Nanobody substitutions against a DUF4258 domain-containing protein

An aspartate stands out at this site, a negative charge at the end of a strand in a patch otherwise rich in leucines and small residues. The target is a bacterial DUF4258 domain-containing protein, and the binder is a 115-residue nanobody. All structures and binding effects described here come from computation, and none is an experimental result.

Target sequence: MVKRKSLRPAKEPNLMQKIRVALASGDYLDTVHASERQAERNITAPEYEYVLKHGWHEASKDRLDESYDAWNYAIRGRTLEQRELRVIVSFDPAGLLIITVIDLEVA

Starting nanobody: QVQLQESGGGLVQAGGSLRLSCAVSGIDDGKYFGYWYRQAPGKQRELVAIILTSGGANYADSAKGRFTISRDNTKNTVYLQMDNLKPEDTAVYYCNALRGGVHYWGQGTQVTVSS

This is the structural model for those sequences.
Amino acid sequence: MVKRKSLRPAKEPNLMQKIRVALASGDYLDTVHASERQAERNITAPEYEYVLKHGWHEASKDRLDESYDAWNYAIRGRTLEQRELRVIVSFDPAGLLIITVIDLEVA
Amino acid sequence: QVQLQESGGGLVQAGGSLRLSCAVSGIDDGKYFGYWYRQAPGKQRELVAIILTSGGANYADSAKGRFTISRDNTKNTVYLQMDNLKPEDTAVYYCNALRGGVHYWGQGTQVTVSS
């Protein structure tokens, strides 16, 4: 069973608003891994930004990243071209992190 | 107001090490994304590493296993430890901080690796 503290950090109570604030202020970055995935799938920043602004919190897909003791949140939605994405994000005190972008219509 | 000052560059033989420092002033709460970039003559500037406020690090492939980015929030300084240096690491190295949607750049420090 658990050999260390089992306390989990609280999830963000106003997740979607905090995401929109970070996008508007420009306080966000793609991780190196997220940039690689976007290039592989030909996903642009405007596409995943649209999903972050207009999609919904897919809370069942949230995962605790124990390496950083931080929640990864799943935001799901469709782009204007009807491409369905799941954008995985997390927070740093300096802003929003784009962890990865998943194209849900590719097998 | 926000100022970044790199130091620690110089001439070093291949296989050697250098530690670059980037002193950050004007962001007293330590809340910024930190970066190191480099630019060799005639080449485009390329990302080397990213450091989060928490100390989490991200590396470009060219830096993995040889370079370590770190930060000391009590000194408000970002570091790049470069080990096993190669002539192809010769470049001007720039630190950068992202805060409030703005990227702040240092003036750069020259690293020259002789064979």

Residues are numbered sequentially along each chain, without an antibody numbering scheme. The aspartate is target D92, which leads into the P93–A94 loop, with strand residues Y28, L29 and L97 nearby. Each variant is made from, and compared with, the working design, meaning the best design up to that point. Every substitution is in the binder.

1. Q: What happens with N58→S in CDR2? A: It is predicted to be damaging. Binder N58 lies against target V32 and hydrogen-bonds to its backbone, whereas the serine variant has no reliable modelled placement on the target. Serine can also form hydrogen bonds, but it may be too short to reach this partner. The starting sequence remains the working design.

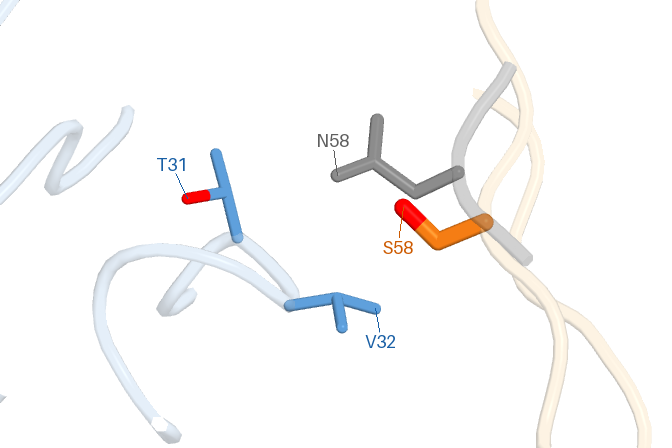
N58→S near target T31 and V32, with the old side chain in gray, the new one in orange and target residues in blue. The close-ups each come from a single predicted structure, whose polar contacts are dashed; the text follows the consensus of the predictions, so the two can differ.

2. Q: How does G56→F in CDR2 fare? A: This substitution is predicted to be damaging. Binder G56 only grazes target Y68. A phenylalanine might in principle stack with that tyrosine, but the variant yields no dependable complex. A rigid ring attached so close to the backbone may be hard to accommodate here. G56 stays.

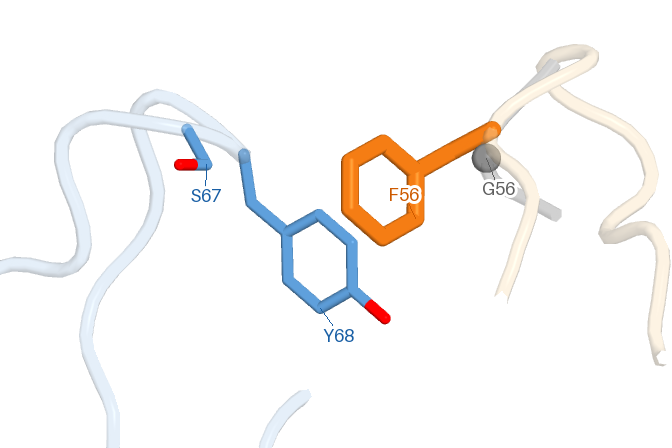
G56→F beside target S67 and Y68.

3. Q: What is the effect of K31→N in CDR1? A: The predicted effect is strongly damaging. Binder K31 rests against target P93, and with asparagine the binding arrangement becomes uncertain. Lysine's long hydrocarbon stem may suit a proline ring better than a short amide does, although one contact hardly explains so large a drop. K31 is retained.

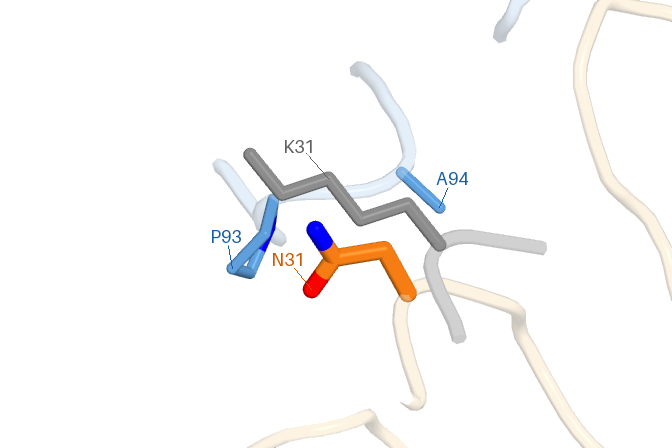
K31→N next to target P93 and A94.

4. Q: How does the design respond to G100→L in CDR3? A: Leucine is predicted to be severely damaging. The backbone of binder G100 hydrogen-bonds to target D27, and the variant cannot be placed with confidence. Glycine allows close approach and unusual backbone angles, either of which a branched side chain could prevent. The substitution is discarded.

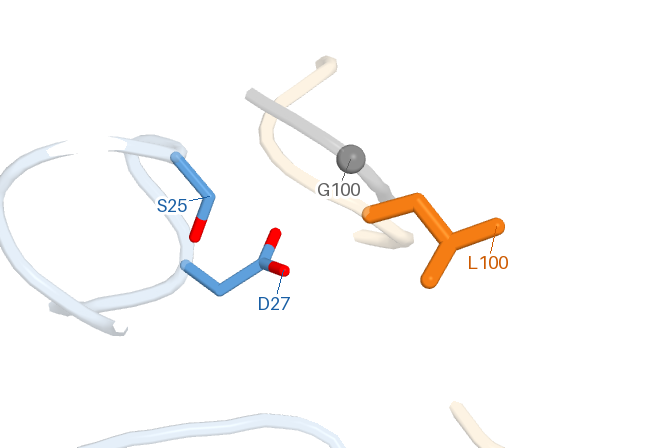
G100→L near target S25 and D27.

5. Q: What follows from F33→A in CDR1? A: A strongly damaging effect is predicted. Binder F33 has the broadest reach in the interface, touching target Y28, L29, D92, A94, G95 and L97. With alanine, no convincing complex emerges. A methyl group presumably leaves most of this largely nonpolar hollow empty. F33 remains.

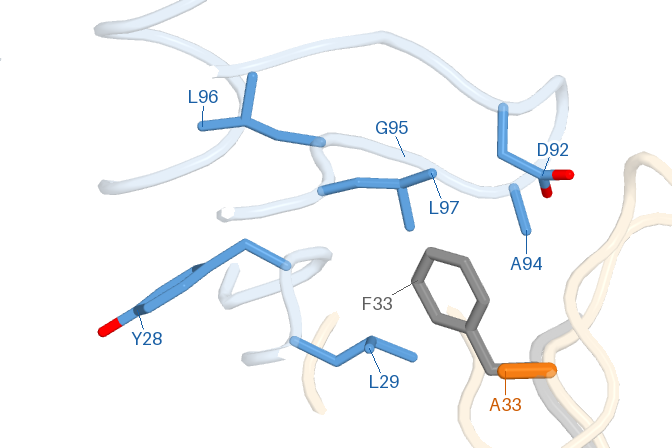
F33→A, laid onto the earlier design's pose, among target Y28, L29, D92, A94, G95 and L97.

6. Q: What does Y35→L in CDR1 do? A: It is predicted to be tolerated, leaving the design essentially unchanged in standing. Binder Y35 only brushes target L29, while leucine makes firm nonpolar contact with it. Binder L98 also comes against target L29, and binder T53 against target D92, but binder S54 loses its backbone hydrogen bond to D92. These gains and losses may cancel, and the working design keeps Y35.

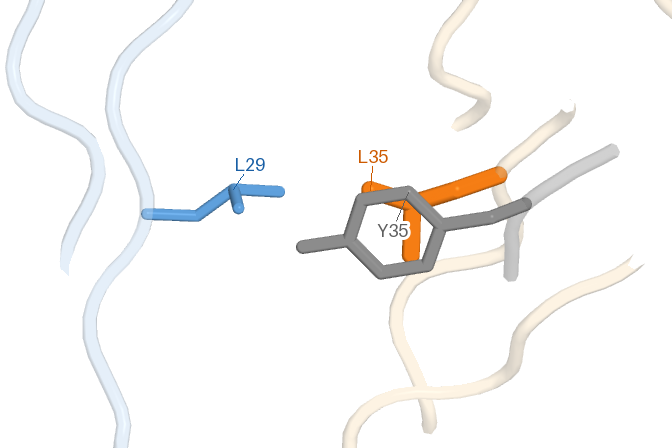
Y35→L beside target L29.

7. Q: What is the outcome of G101→D in CDR3? A: Aspartate is predicted to be highly damaging. Binder G101 forms a backbone-to-backbone hydrogen bond with target S25, and its backbone also bonds to target D27. The variant has no trustworthy bound position. A side chain may crowd this close approach, and a negative charge near D27 could add repulsion. G101 is kept.

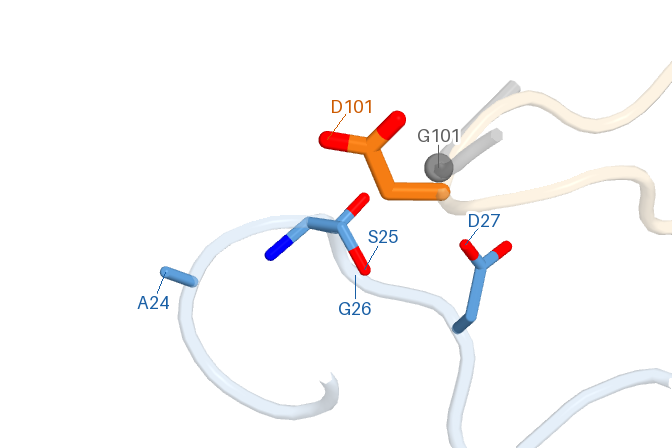
G101→D, laid onto the earlier design's pose, near target S25, G26 and D27.

8. Q: How does T53→G in CDR2 fare? A: This substitution is predicted to be strongly advantageous. Binder T53 hydrogen-bonds to target D92 through both backbone and side chain, and it leans on target P93. Glycine keeps only the backbone bond, and binder K31 also loses its contact with P93. However, binder S54 gains a side-chain hydrogen bond to D92. Removing the branched threonine plausibly lets the loop settle around the carboxylate with better geometry, outweighing the lost contacts. The variant becomes the working design.

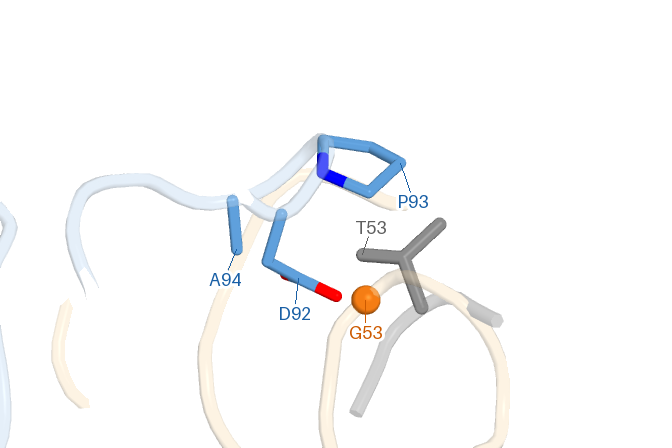
T53→G next to target D92, P93 and A94.

9. Q: What happens with G53→P at the same position? A: Proline is predicted to be severely damaging. Binder G53 meets target D92 through a backbone hydrogen bond, and the proline variant gives no credible docking arrangement. Proline lacks the backbone NH needed to donate to a carboxylate, and its ring restricts the loop's shape. Both probably count against it, and G53 stays.

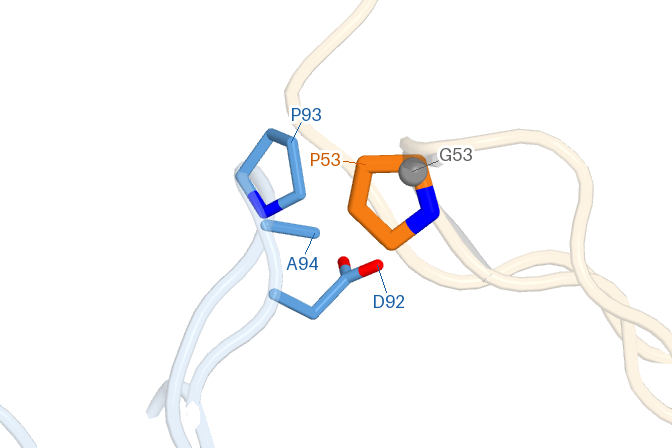
G53→P, laid onto the earlier design's pose, by target D92, P93 and A94.

10. Q: What is the effect of Y35→F in CDR1? A: The prediction is that it is advantageous. The glancing contact of binder Y35 with target L29 becomes solid packing, and binder D61 no longer sits close to the like-charged target E36. Dropping the hydroxyl may let the ring fit more comfortably against the leucine. Since Y35→L also reached L29 without a net gain, albeit before T53→G, aromatic shape may matter too. F35 joins G53 in the working design.

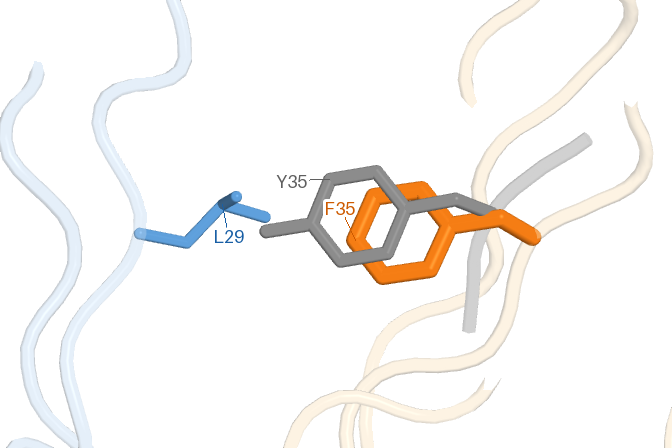
Y35→F beside target L29.

11. Q: What does G53→T do now that the binder carries F35? A: Restoring threonine is predicted to be strongly damaging. It recovers its side-chain hydrogen bond to target D92 and its contact with target P93, while keeping the backbone bond. But binder S54 gives up its side-chain bond to D92, and binder D61 again approaches target E36. This mirrors variant 8 and suggests that how the loop holds D92 matters more than what position 53 itself touches. Glycine is retained.

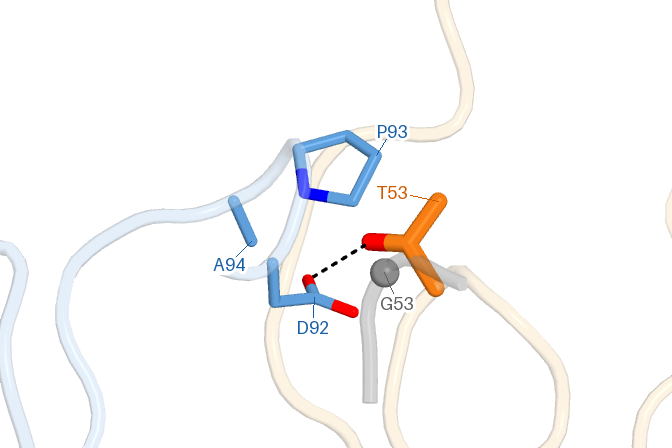
G53→T next to target D92, P93 and A94.

12. Q: How does the design respond to L52→T in CDR2? A: The change is predicted to be damaging. Binder L52 sits against target L97. Threonine keeps that contact and adds a hydrogen bond to target D92, while the backbone of binder G101 picks up a bond to target D27. The contacts alone do not explain the decline. Possibly the smaller, more polar residue covers L97 less well, and its bond adds little to an already well-partnered aspartate. L52 remains.

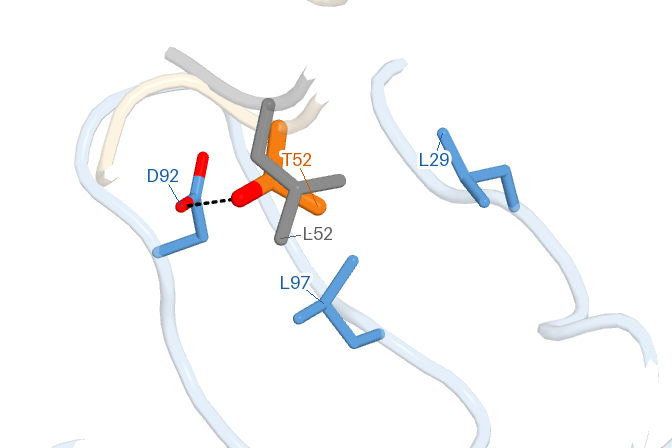
L52→T among target L29, D92 and L97.

13. Q: What follows from G56→R in CDR2? A: Arginine is predicted to be advantageous. Binder G56 has no consistent target contact in the working design, whereas R56 lies against target Y68. A long, flexible side chain with a flat, positively charged tip suits a tyrosine ring and could allow a cation–π interaction. That reach and flexibility may distinguish it from the phenylalanine of variant 2, though the two are tested in different backgrounds. R56 is carried forward with F35 and G53.

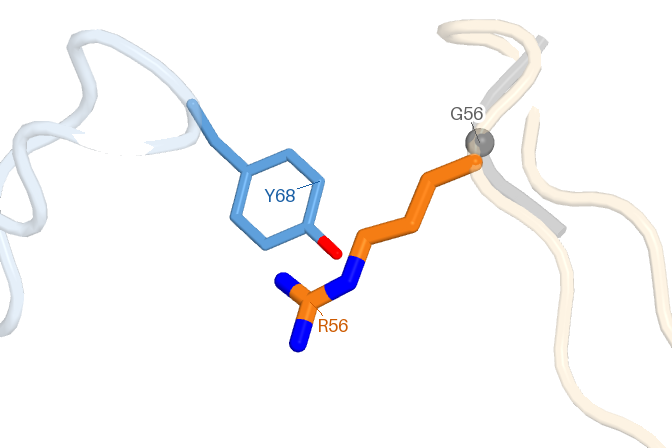
G56→R beside target Y68.

14. Q: What is the outcome of F35→Y in this working design? A: A return to tyrosine is predicted to be damaging. The firm contact with target L29 fades to a light touch, and binder G101 loses the backbone-to-backbone hydrogen bond it now makes with target G26. In exchange, binder L52 reaches L29, and binder N58 regains its contact and hydrogen bond with target V32. The hydroxyl seems to shift the binder into a less favorable seating, in line with variant 10. F35 stays.

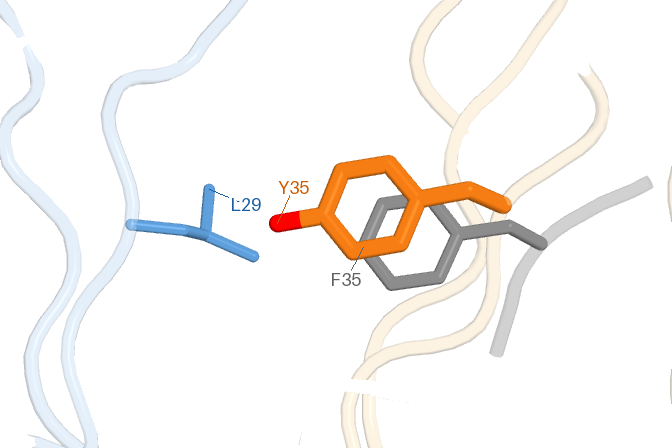
F35→Y beside target L29.

15. Q: How does G101→Q in CDR3 fare? A: Glutamine is predicted to be highly damaging. Binder G101 pairs its backbone with that of target G26, and the variant's position on the target is left unresolved. Because neutral glutamine fares poorly just as aspartate does, charge is unlikely to be the whole explanation. Lack of room, or a need for glycine's backbone angles, fits both results. The substitution is not kept.

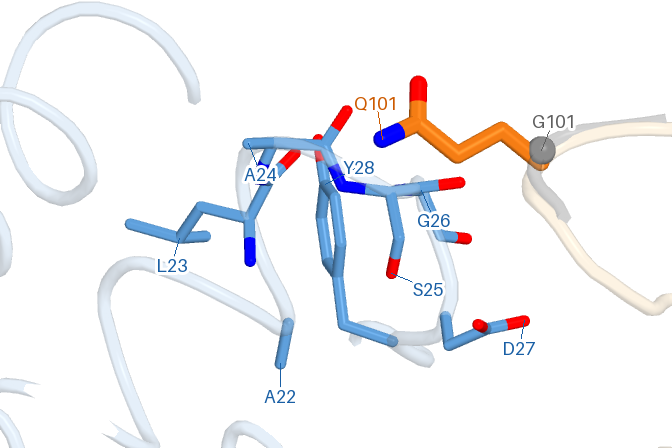
G101→Q, laid onto the earlier design's pose, along target residues A22 to Y28.

16. Q: What happens with F33→R in CDR1? A: The predicted result is severely damaging. Binder F33 fills the hollow between target Y28, L29, L97 and the D92–G95 turn, and the arginine variant finds no reliable binding mode. Although D92 offers an opposite charge, burying arginine among mostly nonpolar groups is probably too costly. F33 is retained.

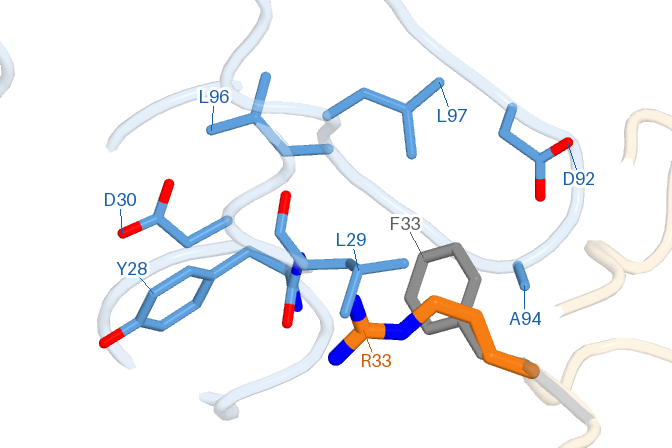
F33→R, laid onto the earlier design's pose, among target Y28, L29, D30, D92, A94 and L97.

17. Q: What does F33→P do? A: Proline is predicted to be strongly damaging. The broad contact of binder F33, from target Y28 and L29 across to L97, gives way to an uncertain complex. Proline is largely nonpolar, but its small ring folds back onto the backbone, so it probably cannot fill the hollow and may distort CDR1. The working design is unchanged.

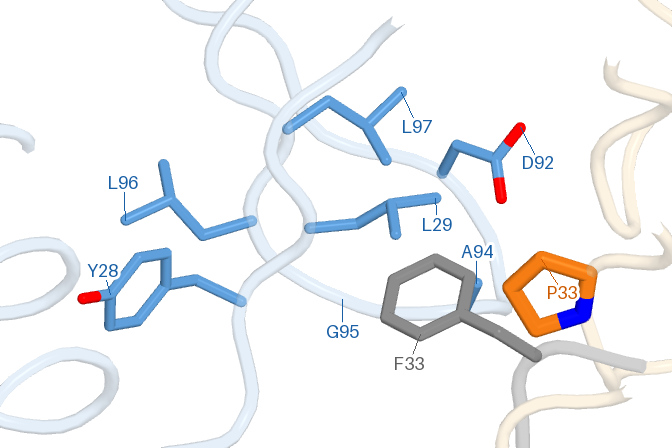
F33→P among target Y28, L29, D92, A94, G95 and L97.

18. Q: What is the effect of L98→E in CDR3? A: A highly damaging outcome is predicted. Binder L98 just skims target Y28, while glutamate makes faint contacts with target G26, Y28 and L29. Such light contacts do not account for the size of the loss. One possibility is that the carboxylate is partly shielded from water beside nonpolar residues, with no positive partner to compensate. L98 stays.

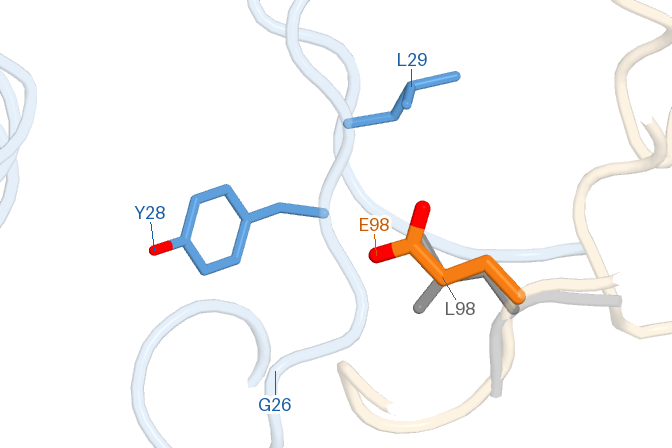
L98→E near target G26, Y28 and L29.

19. Q: How does the design respond to F33→L? A: Leucine is predicted to be severely damaging. Binder F33 spans target Y28, L29, D92, A94, G95 and L97, and its leucine replacement leaves no well-defined complex. Hydrophobicity alone appears insufficient. Together with the alanine, arginine and proline results, this suggests that the hollow needs the size and flat shape of the aromatic ring. F33 is kept.

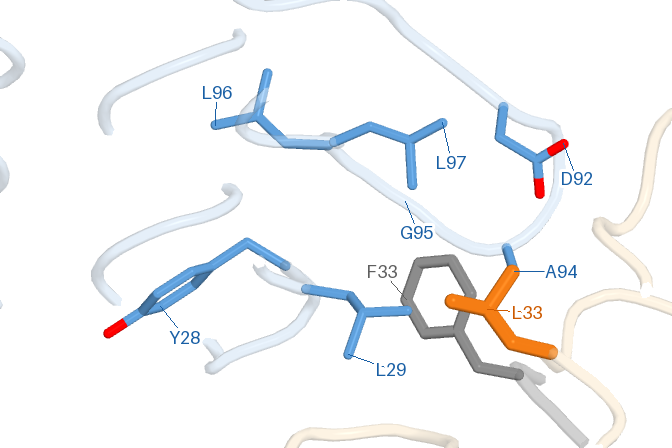
F33→L among target Y28, L29, D92, A94, G95 and L97.

The best design overall is variant 13, which differs from the start by Y35→F + T53→G + G56→R. Its interface is modelled with confidence, and the combination is predicted to be strongly advantageous over the starting nanobody.

Final nanobody: QVQLQESGGGLVQAGGSLRLSCAVSGIDDGKYFGFWYRQAPGKQRELVAIILGSGRANYADSAKGRFTISRDNTKNTVYLQMDNLKPEDTAVYYCNALRGGVHYWGQGTQVTVSS

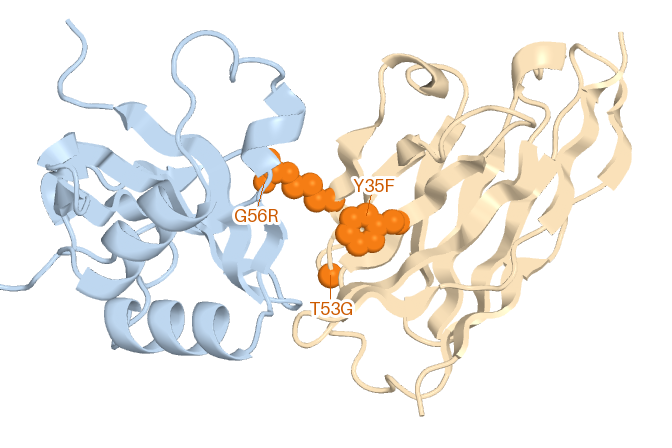
The whole final complex, with the target in pale blue, the binder in pale orange and the side chains that differ from the start as orange spheres.

Against this target, the predictions favor a nonpolar center edged by hydrogen bonds, many of them from the binder's backbone. Binder F33 carries the center, filling the hollow around target Y28, L29 and L97. It is supported by a hydroxyl-free ring at binder position 35 against target L29 and a leucine at 52 against target L97. Target D92 is best held by the backbone of binder G53 together with the backbone and hydroxyl of S54. Binder G100 and G101 bring CDR3 close to target D27 and G26, and a long, flexible arginine at binder position 56 suits target Y68.

The predictions disfavor every tested replacement of binder F33, side chains at 100 or 101, threonine or proline at 53, threonine at 52 and glutamate at 98. In the starting background they also disfavor phenylalanine at 56 and shortening K31 or N58, although those two residues make no steady target contact in the final model. At this site, the modelled fit of a loop or ring appears to count for more than an extra contact.